The target is the lysozyme inhibitor LprI N-terminal domain-containing protein from Salinivibrio.

Target sequence: MLCRKATLLLLISLPIVGHALTWEEFLKSEMDRTYSALEEKASNCRKNRQPLEPIKESWFVNLSRSEKVAATGYIKHLAEIDCWGKELSSYNSALLAYTSESKDTQYLDEWLELSNVYRSDDFKHEFDALNVKSLVKWYNRQSTVMPFDMIEFLEQYPEFQNSNE

Starting nanobody, numbered sequentially: QVQLVESGGGLVQAGGSLRLSCAASGRNFIIGPMGWFRQAPGKERDIVAAINWVDGNTYYADSVKGRFTISRDNAKNTVYLQMNSLKPEDTAVYYCNAVTMDLTTGAVTGSWGQGTQVTVSS

Folding the sequences together gives this model.
């Protein structure tokens, strides 16, 4: 009896409150929009992966096993930047704008944690030893390097073809 | 220290037009969304229009849709607000706000300009 009448009056008495977006609300919506665009683009890029032909140039072939892993990781990173770098830049700038205005660091902290996974120091020694000039010269001579499977690429070299050994 | 500079305000008859400019100065670059705001006497500062510097996405308050156009010139590090069909209720101080990066230090801050007065007479 009382609950039914109170529920009906509550539903009727609450107007929809509209307001103009605040700057912080707009920046939050831009961060969310650009994140969704990045997710969609990255998903499409991964679905369109292409095999990468073996690199036969001496600067790569003569690398050690661990140096080949580091060099291949760098090539994969360049291909990923070419594929979704515009969307990544849009998200990064919207994230920084929202964080600066709101002082809410939650999304920046989560993003930095994810980015550390992509920019691990695990191969820093091997990466520092790479001839980045030769790698970049080779990369720039390619028509387009699409995102590729790093394991499948490396397995085209003898030292990677017997994974249980 | 002011990192954003508004210009282009003034007195105009109803139905007229003005073009506001907001420029980042020195070694500061606009790195994200930028917004135009206005504040009439006794009122809060309200967003008018915004543009995402990187991808060009735009936003307009309902009160200005179809009359105002926000645009950018990356070479000049400048954002514009073209205001057409001006009405007396558009009278306000107009401000820009953006997130800027100091290229010397890498510091990222939100900055306001000093404001520019727009007065629309009936």
């Amino acid at each position: 009896m009382l609950c039914r009448k109170a529920t009906l009056l509550l539903l009727i008495s609450l107007p929809i409150v509209g307001h103009a977006l605040t700057w912080e609300e707009f920046l939050k919506s831009e961060m969310d929009r650009t994140y969704s665009a990045l997710e969609e683009k990255a998903s499409n890029c991964r679905k369109n992966r292409q095999p990468l032909e073996p690199i036969k140039e001496s600067w790569f072939v003569n690398l050690s096993r661990s140096e080949k892993v580091a060099a291949t990781g760098y090539i994969k990173h360049l291909a990923e930047i070419d594929c979704w770098g515009k969307e990544l830049s849009s998200y990064n700038s919207a994230l920084l704008a929202y964080t600066s205005e709101s002082k809410d660091t939650q999304y920046l902290d989560e993003w930095l944690e994810l980015s550390n996974v992509y920019r691990s120091d695990d191969f820093k020694h091997e990466f520092d030893a790479l001839n980045v000039k030769s790698l970049v010269k080779w990369y720039n001579r390619q028509s387009t390097v699409m995102p590729f499977d790093m394991i499948e690429f490396l397995e085209q070299y003898p030292e990677f073809q017997n994974s249980n050994e | 220290q002011v990192q954003l500079v508004e210009s282009g305000g003034g007195l105009v008859q109803a139905g007229g037009s003005l073009r506001l400019s907001c420029a980042a100065s020195g070694r500061n670059f606009i790195i994200g969304p930028m917004g135009w705001f206005r504040q009439a006497p006794g009122k809060e500062r309200d967003i008018v229009a915004a543009i995402n510097w990187v991808d060009g996405n735009t936003y307009y308050a309902d009160s200005v849709k179809g009359r105002f156009t926000i645009s950018r010139d990356n070479a000049k590090n400048t954002v514009y607000l073209q205001m057409n069909s001006l009405k007396p209720e558009d009278t306000a101080v107009y401000y820009c706000n953006a997130v800027t990066m100091d290229l010397t230090t890498g510091a990222v801050t939100g900055s306001w300009g000093q404001g520019t007065q727009v007065t629309v007479s009936s």

All structures and binding outcomes here are computed predictions, not experimental measurements.

## Trial 1

Is the effect of I31→F/P33→K/Y59→L on affinity positive, negative or null? Predicted negative against the template, the best design so far. The substitutions disturb the binder's CDR1 and CDR2, where P33 rests on target L27, A94 and A97, and Y59 on L21 and F26. Lysine may suit that nonpolar patch poorly, but no reliable pose emerges.

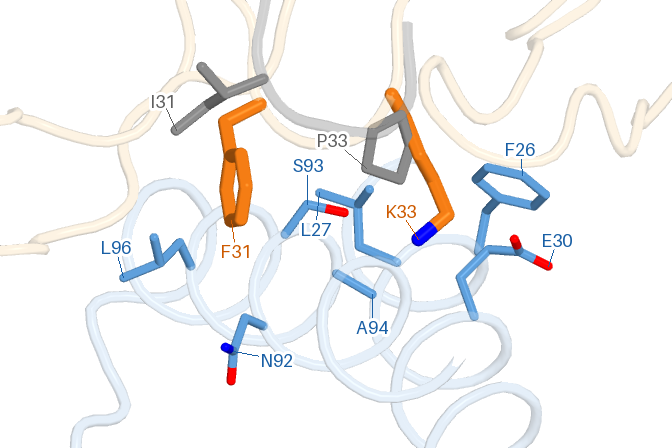
P33→K/I31→F overlaid on the template's pose near target L27, S93 and A94, with old side chains gray, new ones orange and target residues blue. Here and below, any dashes link polar atoms that lie close in one sampled model; the description keeps to bonds found in a majority of the models.

## Trial 2

Could G32→H/V54→Y/D55→Y boost binding? No, predicted binding falls. Replacing binder D55 removes both a salt bridge to target R33 and a like charge near E30. With the pose uncertain, the cause stays open.

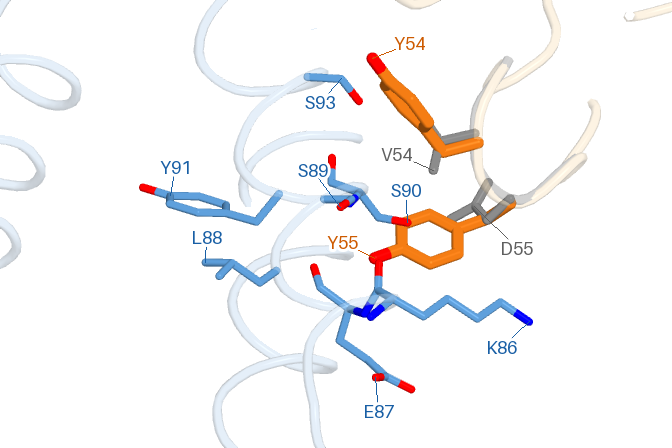
D55→Y/V54→Y overlaid on the template's pose near target S89 and S90.

## Trial 3

Does G32→T/A50→F/V54→Q compromise binding? Yes, in the model. Binder A50 already meets target F26, and V54 meets S89 and S90, so larger side chains may crowd them, though no dependable pose confirms this.

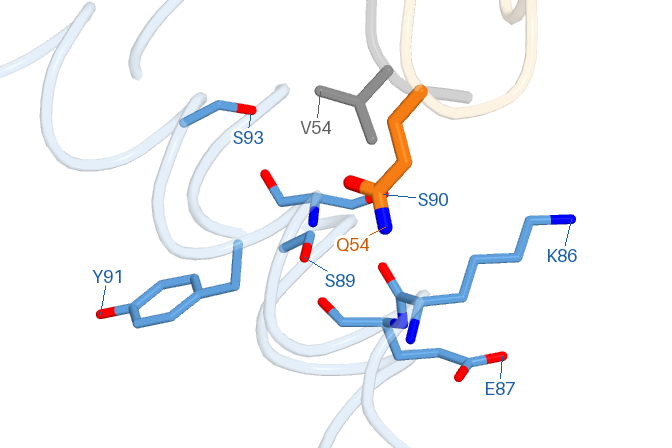
V54→Q overlaid on the template's pose near target S89 and S90.

## Trial 4

Which way does P33→G/T109→S move affinity? Up, by prediction, making this the template. Glycine gives up proline's packing, and S109 in CDR3 only grazes the target. Elsewhere, binder I31 trades its hydrogen bond for contact with target L96, V99 reaches E101, and V108's backbone bonds to S100. The loops may be settling differently.

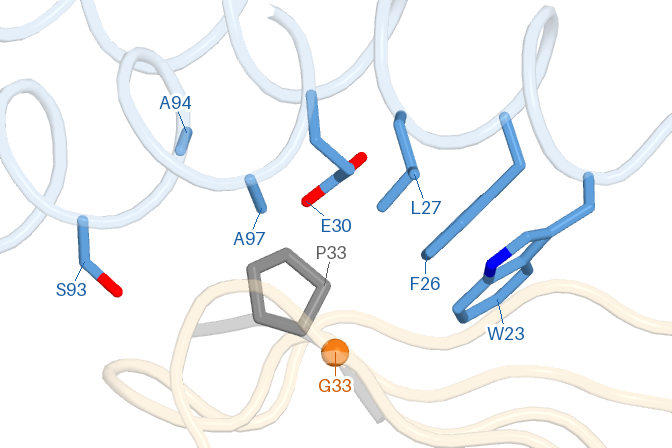
P33→G near target W23, L27 and A97.

## Trial 5

Could I31→Y/G35→F/M101→V strengthen binding? No, it is predicted to weaken sharply, with no trustworthy pose. Binder I31 lies against target L96, which M101 skims. G35 sits beside target W23, perhaps leaving no room for a ring.

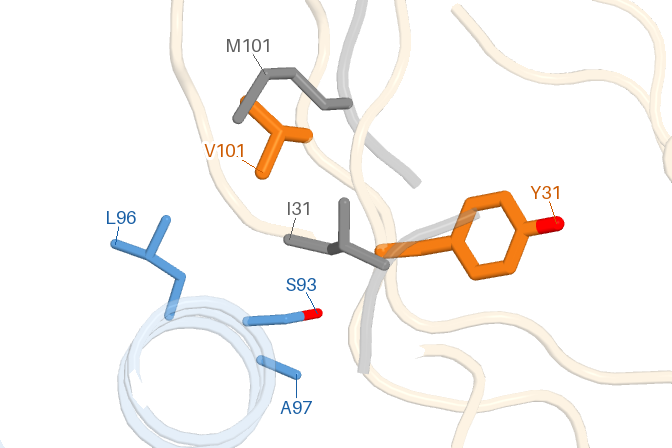
I31→Y/M101→V overlaid on the template's pose near target S93, L96 and A97.

## Trial 6

Does G35→K/N57→R/V99→T impair binding? Yes, severely in the model, and the pose is unresolved. The substitutions would put charge beside target W23, replace a hydrogen-bond partner of E30, and add polarity against A97. Any could contribute.

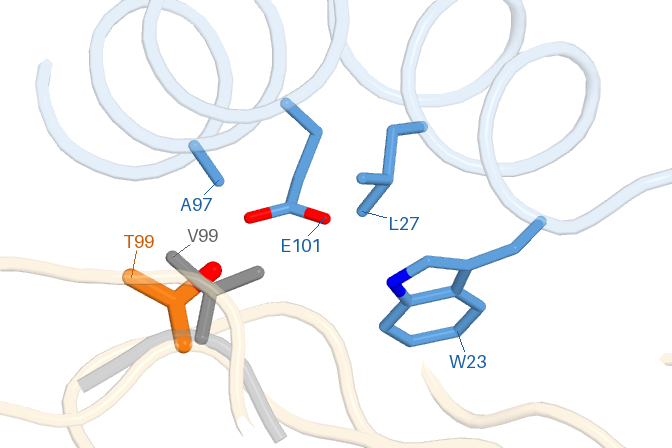
V99→T overlaid on the template's pose near target A97 and E101.

## Trial 7

What does S109→D/G110→L do to affinity? The predicted effect is strongly negative. Binder G110's backbone bonds to target E101 in the template. Leucine could strain that loop and aspartate could repel E101, but the variant's placement is unreliable.

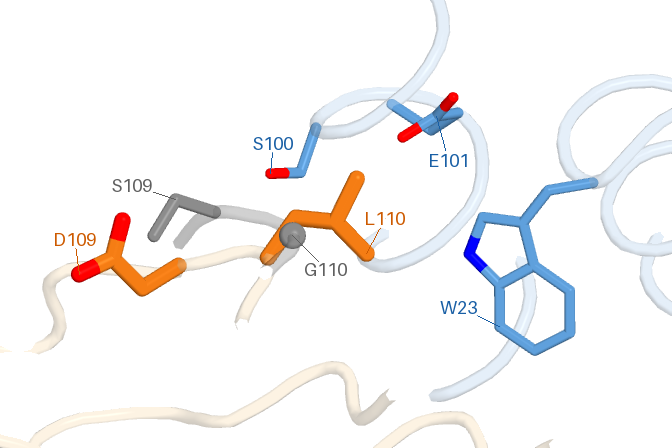
G110→L/S109→D near target S100 and E101.

## Trial 8

Could G35→A/N52→Q/V54→I improve binding? No, modelled binding drops. Binder A35 gains packing on target W23 and I54 extends to S89 and S93. However, the longer Q52 loses asparagine's hydrogen bond to E30, and Y59 loses its bond to L21's backbone. These losses plausibly outweigh the added packing.

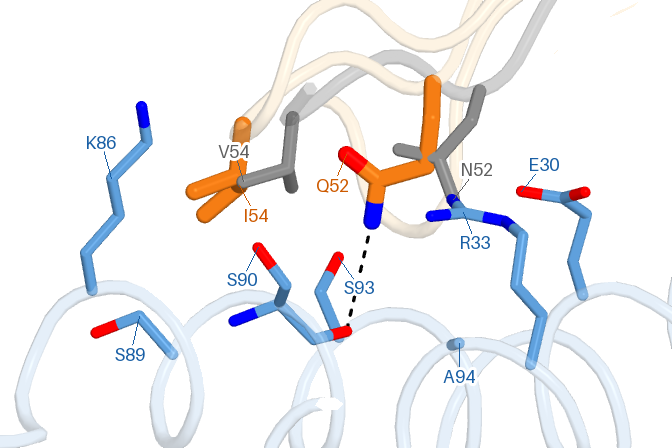
N52→Q/V54→I near target E30, S90 and S93.

## Trial 9

Is binding compromised by I51→L/D55→W/Y59→F? Yes, the predicted loss is large, with no credible pose. Binder I51 hardly meets the target. The other substitutions remove the charge that pairs with target R33 and the hydroxyl that bonds to L21's backbone, making them likelier causes.

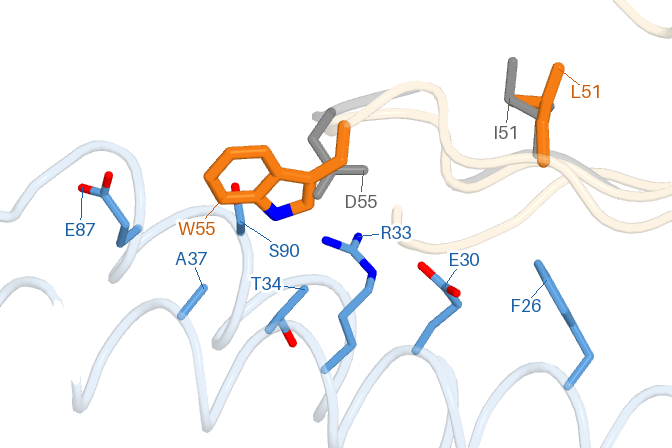
D55→W/I51→L near target F26, E30 and R33.

## Trial 10

How does G33→F/V54→S/N57→H affect affinity? Positively, the model predicts, and this becomes the template. Where glycine only brushed target W23, binder F33 lies against W23, F26, L27, E30, A94 and A97. S54 adds a hydrogen bond to S90, and H57 bonds to R33 as well as E30. Filling a largely nonpolar hollow and pairing its polar rim may both help.

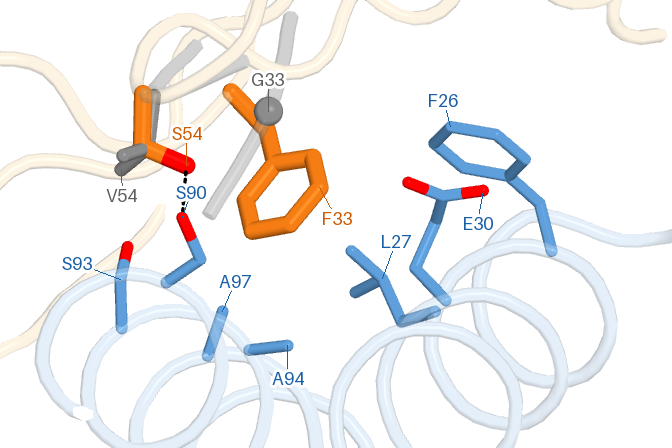
G33→F/V54→S near target F26, L27, S90 and A94.

## Trial 11

Could F33→W/H57→K/Y59→F boost binding? No, predicted binding falls steeply and the pose becomes uncertain. Tryptophan may overfill the hollow, lysine may be repelled by target R33, and phenylalanine cannot hydrogen-bond to L21.

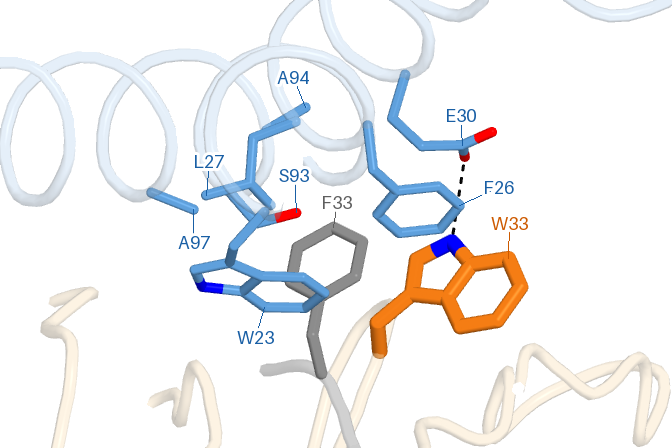
F33→W near target W23, F26 and L27.

## Trial 12

Does G32→L/V99→I/G110→S compromise binding? No, it strengthens predicted binding and becomes the template. Binder I99 keeps valine's contacts with target W23 and A97 while exchanging E101 for L27, an apparently better match for a nonpolar side chain. L32 makes only glancing contact, and S110 loses the backbone bond to E101. Credit cannot be divided.

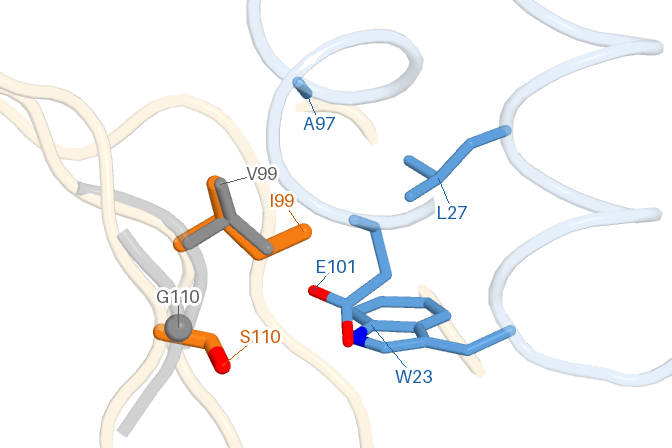
V99→I/G110→S near target W23, L27, A97 and E101.

## Trial 13

Is H57→F/Y59→L/V108→Q positive, negative or null for affinity? Strongly negative, as computed. Binder F57 and L59 still pack but lose their hydrogen bonds to target E30, R33 and L21. Q108 swaps the bond to S100 for one to A97's backbone. Packing seems a poor replacement for these polar links.

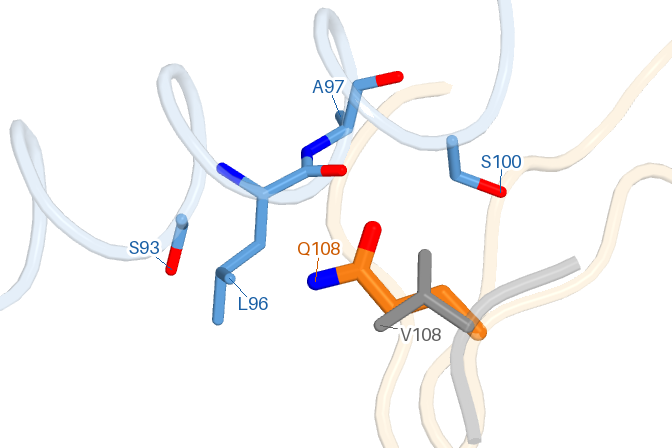
V108→Q near target L96, A97 and S100.

## Trial 14

Could L32→F/S54→T raise affinity? No, predicted affinity stays about level, and the template is kept. Binder F32 now rests on target S93 and L96, while T54 hydrogen-bonds to S93 instead of S90. The extra contact brings no evident benefit.

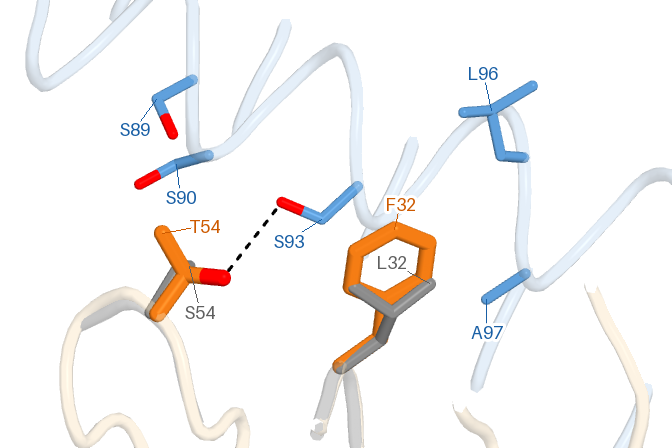
S54→T/L32→F near target S90, S93 and L96.

## Trial 15

Does L32→G/A50→N impair binding? Yes, heavily, according to the model. Binder N50 still touches target W23 and F26, but F33's packing and N97's hydrogen bond with W23 disappear, as does I47's contact with L21. Since earlier templates tolerate G32, a polar amide against those rings is the likelier cause.

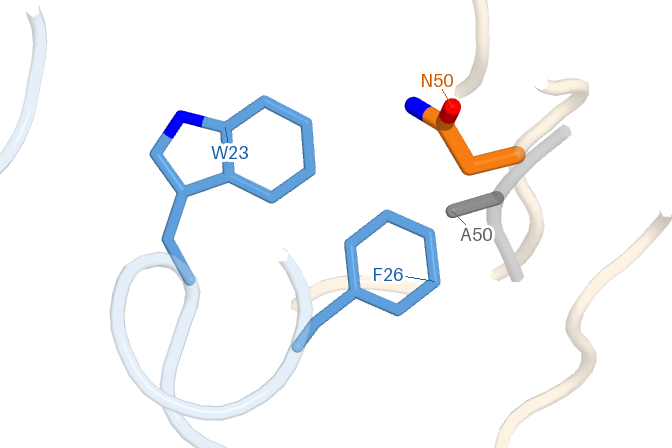
A50→N near target W23 and F26.

## Trial 16

What effect has L32→V/Y59→L on affinity? A negative one is predicted. Binder V32 gains packing on target S93. L59 retains contact with L21 and F26 but loses the hydrogen bond to L21's backbone, a plausible cost. Every variant replacing Y59 fares worse, though none changes it alone.

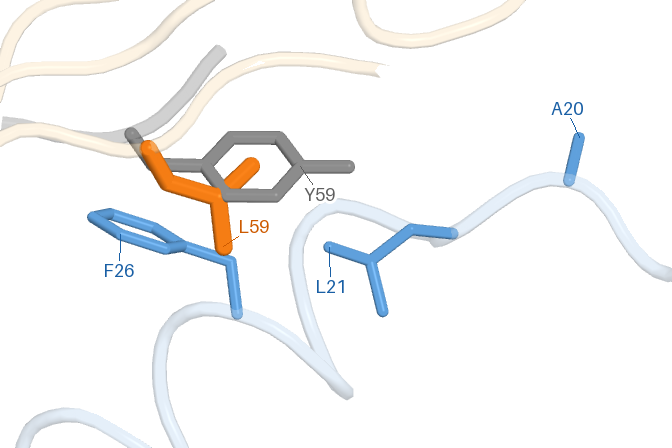
Y59→L near target A20, L21 and F26.

## What the target wants

The best design comes from trial 12 and carries G32→L/P33→F/V54→S/N57→H/V99→I/T109→S/G110→S. Its predicted binding is far better than the start's, with moderate confidence in the interface.

Final sequence: QVQLVESGGGLVQAGGSLRLSCAASGRNFIILFMGWFRQAPGKERDIVAAINWSDGHTYYADSVKGRFTISRDNAKNTVYLQMNSLKPEDTAVYYCNAITMDLTTGAVSSSWGQGTQVTVSS

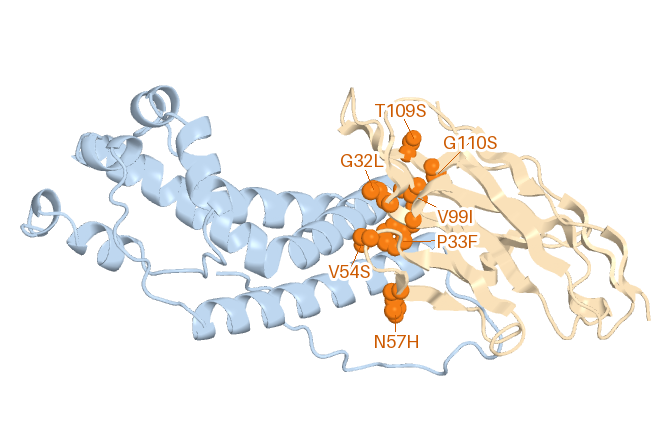
The final complex, with the target pale blue, the binder pale orange and the substituted side chains as orange spheres.

The predictions favor nonpolar cover for target W23, F26, L27 and A97, supplied by binder F33, I99, a small A50, and framework F37 and I47. Around this core, they favor well-placed polar partners: binder N97 for target W23, N52 and H57 for E30, D55 and H57 for R33, a small hydroxyl side chain at 54 for S90 or S93, Y59 for L21's backbone, and V108's backbone for S100.

They disfavor enlarging binder G35, putting asparagine or phenylalanine at 50, lysine or tryptophan at 33, or lysine or arginine at 57, and trading the hydrogen bonds at 52, 57 and 59 for mere contact. Because every trial combines substitutions, each single-position preference remains an inference.